# Editing a nanobody against a Eubacteriales antitoxin

The target was an antitoxin from Eubacteriales, possibly a single domain of it.

Target sequence: MGYFDEKFHKREKKYRRNYEIDDSLYVRLEQLSTVYDATITDLVNASLEHLIESEKISLYKKADNDFSVTHTLLIRESNLAGLEELKAKYGVSIYKLVNIAIRNALDES

Starting nanobody, numbered sequentially along the chain: QVQLVESGGGSVQAGGSLRLSCAASGRTFSIGQMAWFRQAPGKERENVAVINWSDGDTYYAESVKGRFTISRDNAKNTVYLQMNSLKPEDTAVYYCAAAGDDRFIQLYPGGYPYWGQGTQVTVSS

Co-folded model of the target and the binder:
């Protein structure tokens, strides 16, 4: 184990979560998953990591004709912990934080 | 251009109240939201409260919910922060901020182009 620790990084534990994602954002994620050859789970985890580090929380209202759909995602343990910290600090629901994270990442790419 | 001037800061004992005011001038018709931030010594500037100018929607930091109230007077282009049940932890410089966008409630400092110079609030135990 010490030898492999010097050569490789261990995979972080991931847990299943059901997140509601606004469909307008999910469609954009699907597009990017093709461009980057990355899974939706990869893109969401990267988006959450970025929000947790930056704390750039902008509360937006989704468009009247938008809707959200539940998606099952494997979320890294560090991102789960960071989301709970943001929820406690800002009083913003996990649903809103997830969608803000995705939107921030999409607008920056 | 928008200029912001805070007033109403001072010293108070724990459990007391203060009311901060922030008067906006200049191109005030372009304001979409106004906010209060605070910065304690050695800490990052943090959001306290936001009010959306068009619909009056509000946001409060968890640490101040139920104790602080943000309100506005459109005729005076002024926002207020009523601070009740003050604690020593509320000691900070309080800043007024304004942004033009009314589609979002901005919780981070980088979302605000206009700032006042700050007013000191000191809460002694």

All structures and binding outcomes here are computer predictions, not measurements.

## Round 1: A99G

A99G, in CDR3, left predicted affinity about the same. Neither alanine nor glycine made a lasting contact with the target, so the lost methyl group apparently mattered little. The starting design remained the reference, the best design so far and the basis for the next edit.

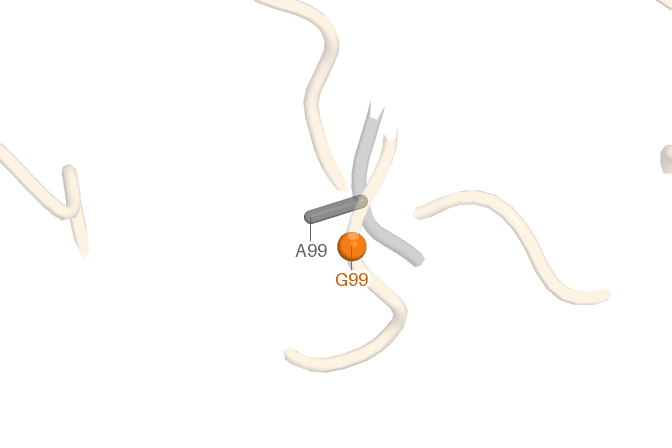
A99G, with no target residue near enough to draw; close-ups show the old side chain in gray, the new in orange and target residues in blue. Here and below, any dashes link polar atoms that lie close in one sampled model; the text follows the consensus of the predictions, so the two can differ.

## Round 2: N52R/I105M

N52R/I105M came out ahead in the prediction and became the reference. Position 52, in CDR2, had no regular target contact before or after. In CDR3, methionine did what isoleucine had done, lying against target L59 and sharing a backbone hydrogen bond with it. The contacts did not explain the gain, and neither edit could be credited alone.

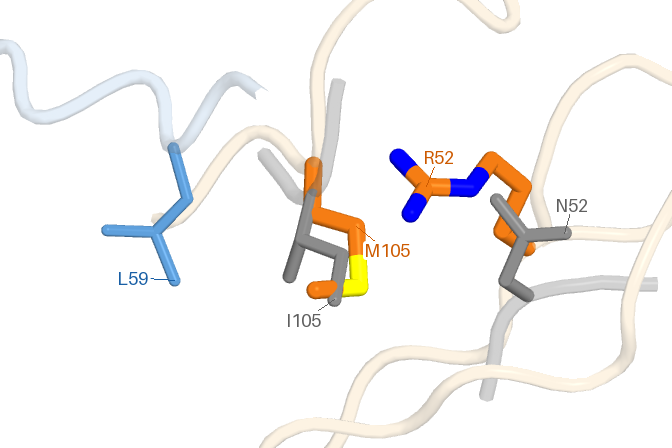
I105M and N52R, shown with target L59.

## Round 3: F104V/L107G

With F104V/L107G, both in CDR3, predicted affinity was far lower, and the pair was dropped. F104 had rested against target S58, Y60 and R103. L107 had nestled against target I57 and L59, with a backbone hydrogen bond to I57. The variant could not be placed reliably, plausibly because so much hydrophobic surface had gone at once.

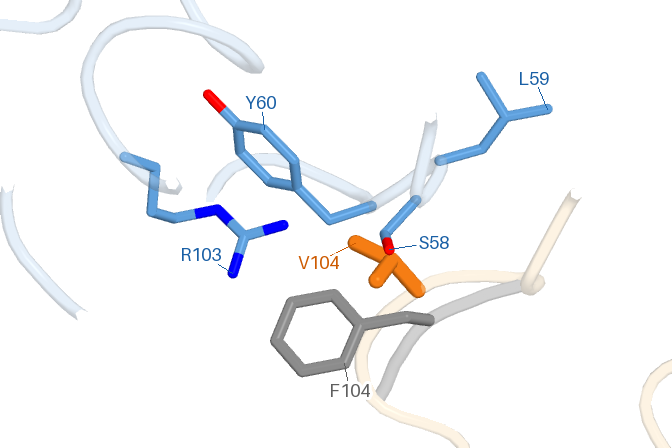
F104V, laid onto the earlier design's pose, with target S58, L59, Y60 and R103.

## Round 4: R103K

R103K, in CDR3, came out behind in the prediction and was not kept. Lysine, like arginine, only grazed target L59 and Y60. Elsewhere, however, the binder's framework residue E62 lost touch with target G91, and its M105 no longer packed against target L59. Since the charge was unchanged, the cost may have come from a small shift in how the binder sat.

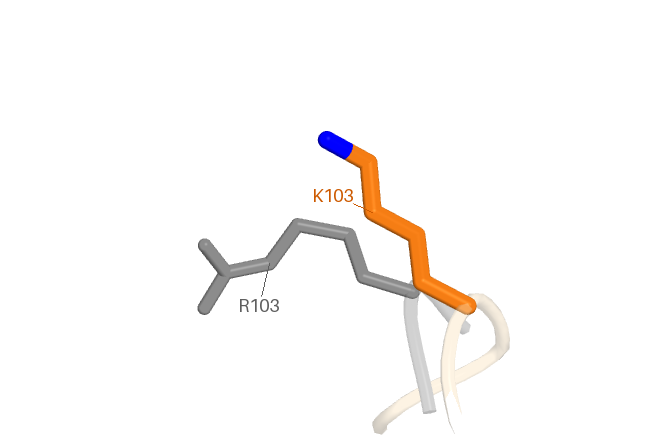
R103K, with no target residue close enough to draw.

## Round 5: R103L/F104Y

Predicted affinity was lower for R103L/F104Y, so the reference stood. Leucine merely brushed target L59, Y60 and K61. Tyrosine kept the phenylalanine's contacts with target Y60 and R103 but exchanged S58 for L59. Binder M105 again lost its packing against target L59, hinting that replacing the binder's arginine disturbed the loop, although the tyrosine may have contributed.

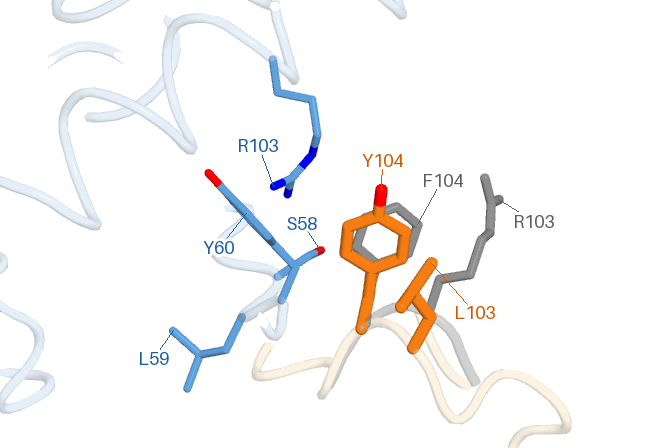
F104Y and R103L, shown with target S58, L59, Y60 and R103.

## Round 6: Y59F/Y108I

Y59F/Y108I fell far behind in the prediction and was discarded. Binder Y59, in CDR2, had leaned on target L59 and hydrogen-bonded to the backbone of target Y90, while Y108, in CDR3, had covered target K56 and I57. No dependable pose emerged. Phenylalanine lacks the hydroxyl and isoleucine the flat ring, and either loss could have been responsible.

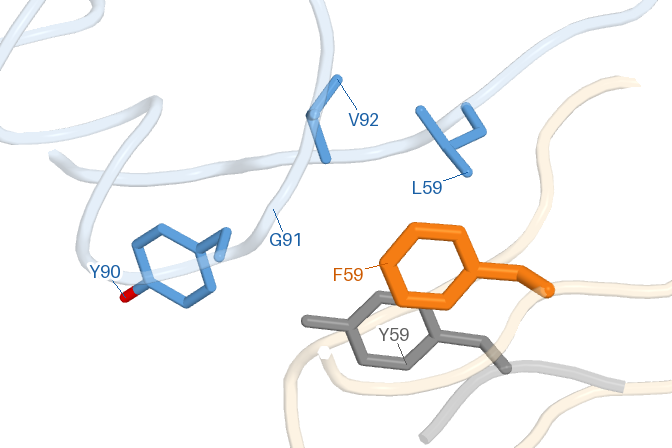
Y59F, shown with target L59, Y90, G91 and V92.

## Round 7: D102P/Q106D

D102P/Q106D, both in CDR3, gave higher predicted affinity and became the reference. Position 102 still had no settled target contact, and aspartate at 106 kept the glutamine's hydrogen bond to target S58. Binder L107 now reached target Y90, while binder R103 drew close to the like-charged target R103. Proline may have stiffened the loop, or the shorter aspartate may have suited the serine, but their effects were not separated.

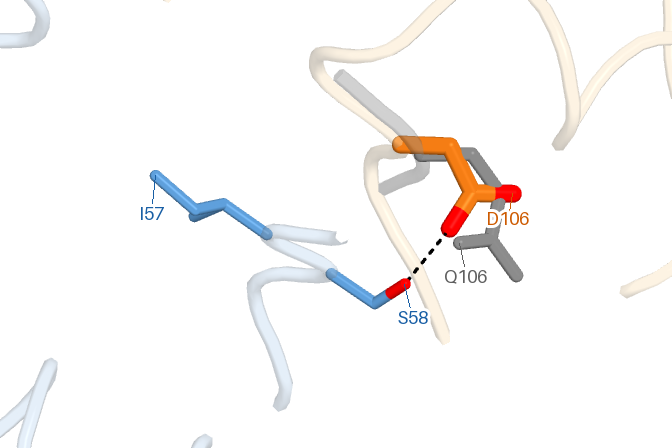
Q106D, shown with target I57 and S58.

## Round 8: Q33A

The CDR1 edit Q33A came out ahead in the prediction and was carried forward. Neither residue engaged the target, but CDR3's contacts changed: D106 now packed against target S58, Y108 gained a hydrogen bond to that serine, and L107 let go of target Y90. The smaller side chain may have given CDR3 room to settle differently.

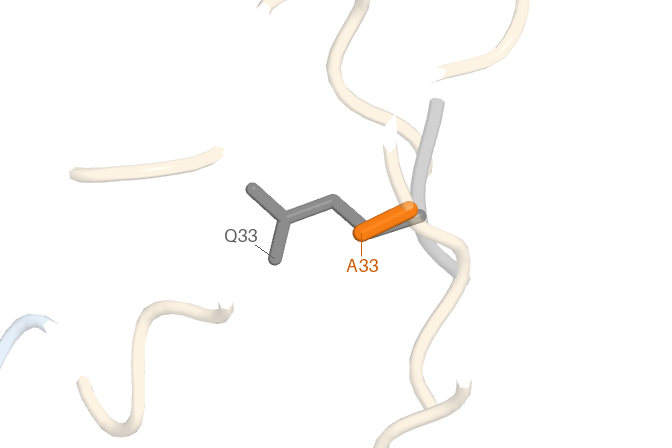
Q33A, with no target residue within drawing range.

## Round 9: F104M/Y108T

Predicted affinity was much lower with F104M/Y108T, which was set aside. Methionine retained the contacts with target S58, Y60 and R103. Threonine reached only target K56, giving up I57 and the hydrogen bond to S58, which made it the likelier cause. Target K61 gained packing from binder R52, a salt bridge from binder D55 and a backbone hydrogen bond from binder R103, but these did not compensate.

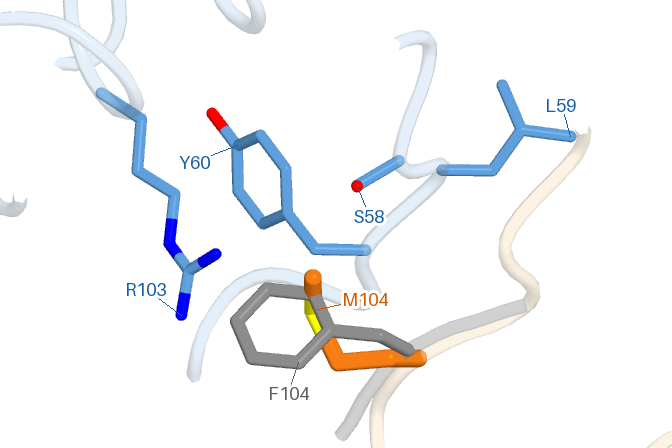
F104M, shown with target S58, L59, Y60 and R103.

## Round 10: R52E

R52E put the design behind in the prediction, and the arginine stayed. It had only skimmed target K61, and glutamate made no persistent contact. Binder D55 and D57 formed salt bridges with that lysine, and the two R103 side chains moved apart. Both changes looked electrostatically favorable, so the contacts left this result unexplained.

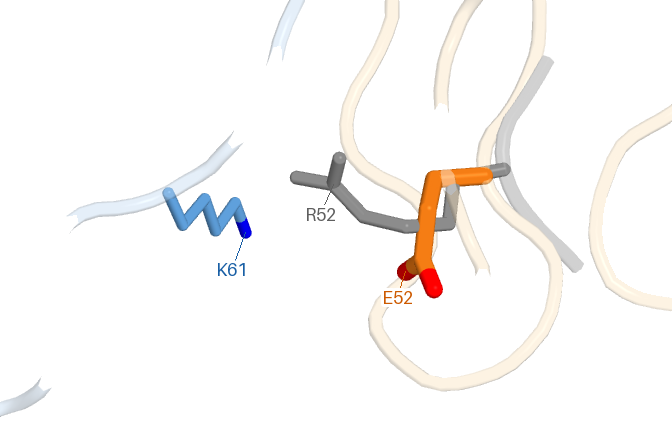
R52E, shown with target K61.

## Round 11: Y108G

Y108G on its own gave far lower predicted affinity and was not adopted. Glycine lost everything the tyrosine had provided: packing against target K56 and I57 and the hydrogen bond to S58. Binder L107 regained target Y90, which did not make up for it. A large side chain seemed necessary here to cover the isoleucine and the lysine's aliphatic stem.

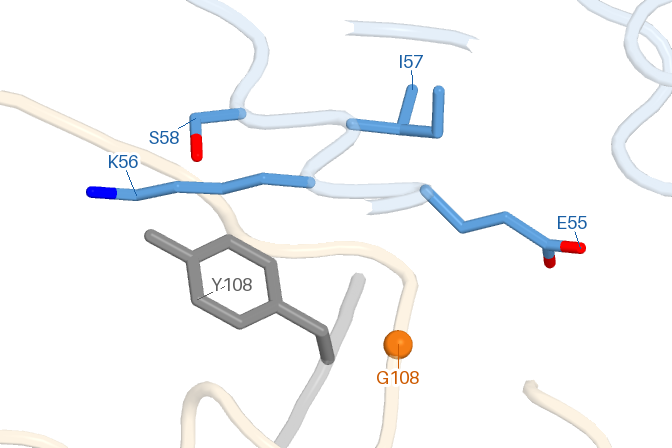
Y108G, shown with target E55, K56, I57 and S58.

## Round 12: L107G

L107G came out far behind in the prediction, leaving the reference unchanged. Leucine had lain against target I57 and L59, and without it the binder had no reliable placement. Glycine could in principle still make the backbone hydrogen bond to I57, so the side chain probably anchored the loop. This edit might have been enough to account for round 3.

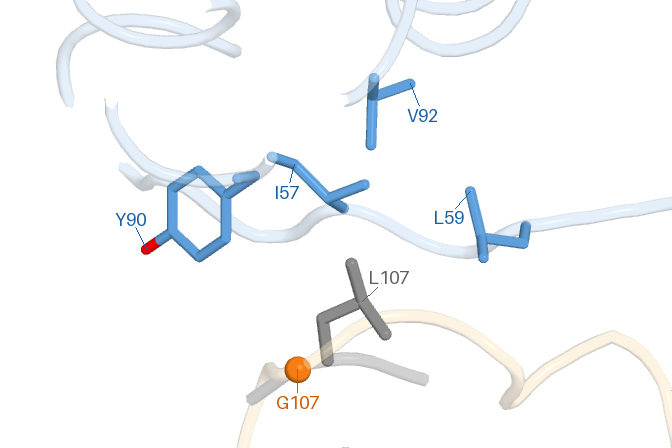
L107G, laid onto the earlier design's pose, with target I57, L59, Y90 and V92.

## Round 13: Y108F

Y108F came out roughly level in the prediction, and the reference kept its tyrosine. Phenylalanine still covered target K56 and I57 but made no hydrogen bond to S58. Set beside the glycine result, this suggested that the ring did the work and the hydroxyl was dispensable.

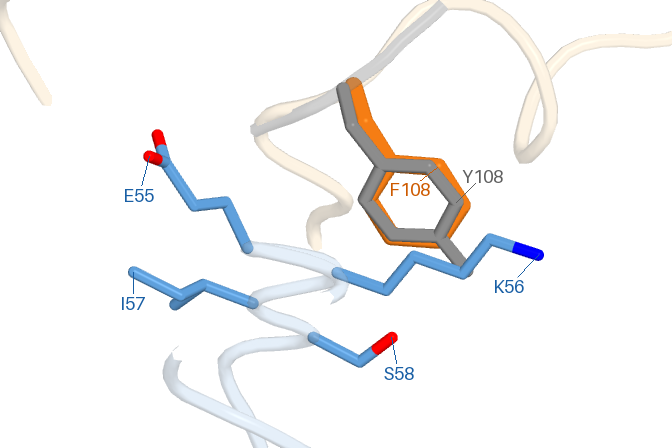
Y108F, shown with target E55, K56, I57 and S58.

## Round 14: Y59V/F104M

For Y59V/F104M, predicted affinity was far lower, and neither edit was kept. Valine still touched target L59 but lost the tyrosine's packing and hydrogen bond with target Y90, and binder E62 left target G91. Binder R52 and D55 engaged target K61, and L107 reached Y90, without offsetting the loss. Methionine again preserved the contacts at 104, so suspicion fell on the valine, though methionine was never tested alone.

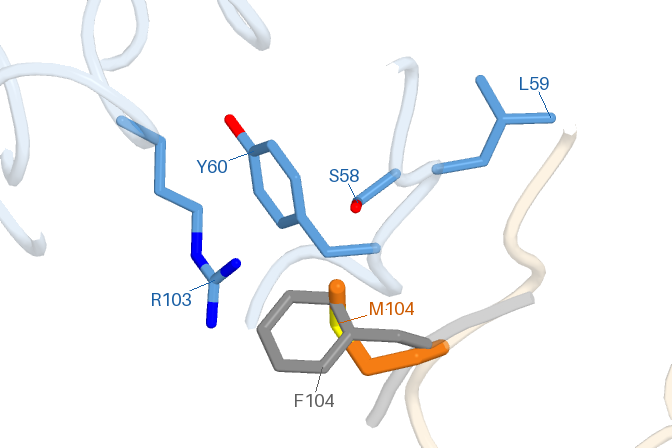
F104M, shown with target S58, L59, Y60 and R103.

## Round 15: D106E/Y108D

D106E/Y108D ended far behind in the prediction and went no further. Both original residues had hydrogen-bonded to target S58, and the variant yielded no trustworthy pose. Aspartate at 108 replaced the ring over target K56 and I57 with a small charged group, probably a poor partner for isoleucine. Any effect of the longer acid at 106 could not be distinguished.

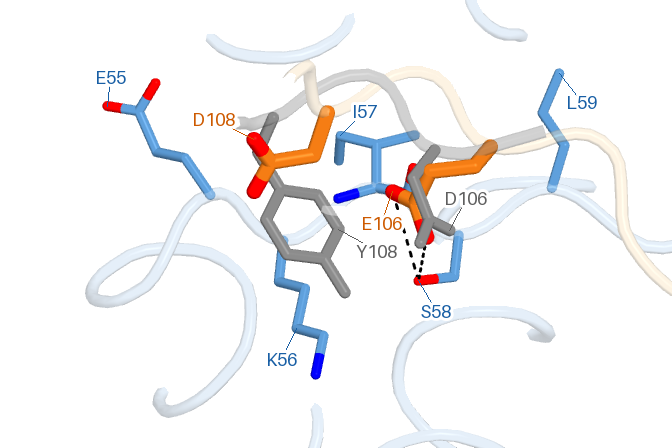
Y108D and D106E, shown with target E55, K56, I57, S58 and L59.

## Round 16: R103K/L107K

R103K/L107K had much lower predicted affinity, and the reference held. The complex could not be modelled with confidence. Lysine at 107 would bring a charge to the hydrophobic surface of target I57 and L59, which is likely to be costly. Lysine at 103, which kept a positive charge where the arginine had neighbored target R103, had already been unfavorable in round 4.

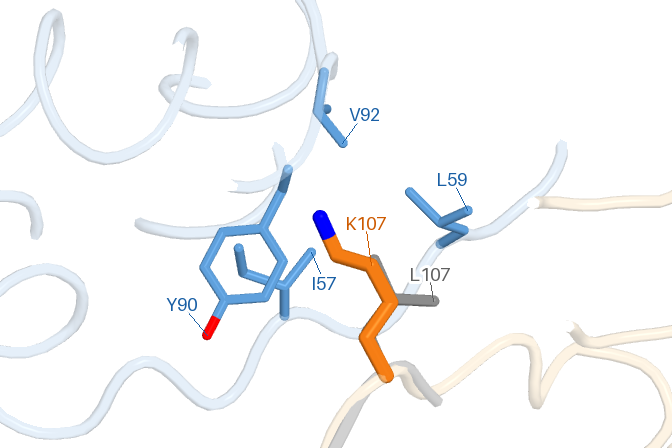
L107K, laid onto the earlier design's pose, with target I57, L59, Y90 and V92.

## Round 17: R103E/Y108G

The prediction placed R103E/Y108G far behind, and it was dropped. Glutamate removed the like-charge pairing with target R103 but formed no salt bridge, only brushing target L59, Y60 and K61. Glycine again lost the tyrosine's contacts, while binder L107 gained target Y90 and binder E62 lost target G91. Y108G alone had been very costly, so this said little about the charge reversal.

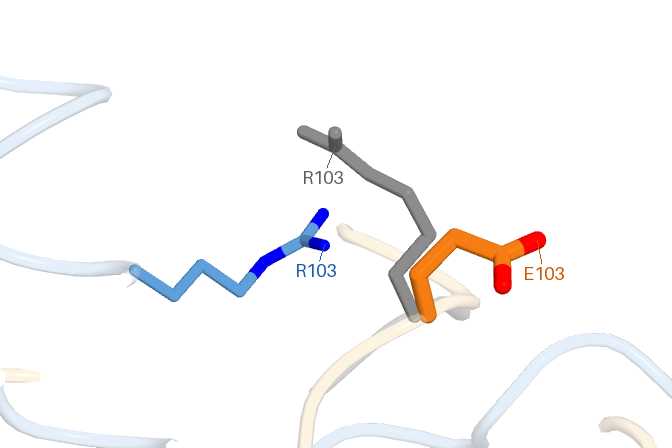
R103E, shown with target R103.

## Round 18: F104L

With F104L, predicted affinity was essentially unchanged, and the reference stayed. Leucine held on to target Y60 but not S58 or R103, while binder R52 packed against target K61 and binder D55 formed a salt bridge with it. An aromatic ring therefore seemed optional here, although the K61 contacts may have masked a loss.

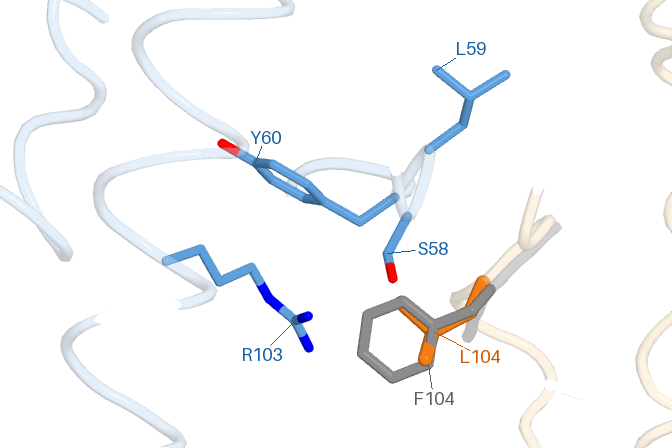
F104L, shown with target S58, L59, Y60 and R103.

## The final design

The best design was the reference from round 8, carrying Q33A/N52R/D102P/I105M/Q106D. It came out far ahead of the start in the prediction, with a confidently modelled interface.

Final sequence: QVQLVESGGGSVQAGGSLRLSCAASGRTFSIGAMAWFRQAPGKERENVAVIRWSDGDTYYAESVKGRFTISRDNAKNTVYLQMNSLKPEDTAVYYCAAAGDPRFMDLYPGGYPYWGQGTQVTVSS

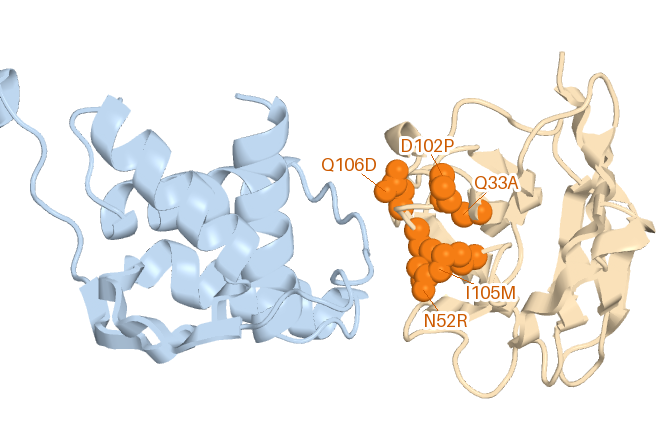
The whole final complex, with the target in pale blue, the binder in pale orange and side chains that differ from the start as orange spheres.

## What this target wants from a binder

The predictions favor a CDR3 that lies along the target's K56 to Y60 loop, with backbone hydrogen bonds from binder 105 to target L59 and from binder 107 to target I57. The clearest needs are a hydrophobic side chain at 107, here leucine, against target I57 and L59, and an aromatic ring at 108, tyrosine or phenylalanine, over target K56 and I57. Binder 104 can be phenylalanine or leucine against target Y60. The best design had methionine at 105 and aspartate at 106, the latter bonded to target S58, though neither was tested alone.

Binder Y59, which reaches target Y90, looks worth keeping, but was only changed in pairs. At the edge of the interface and beyond, the predictions prefer alanine to glutamine at 33, arginine to glutamate at 52, and arginine to lysine at 103 despite the nearby target arginine.

They argue against glycine at 107 or 108, and probably against charged residues at either or smaller, non-aromatic ones at 108. Salt bridges to target K61 are no substitute, since no edit that gained them raised predicted affinity.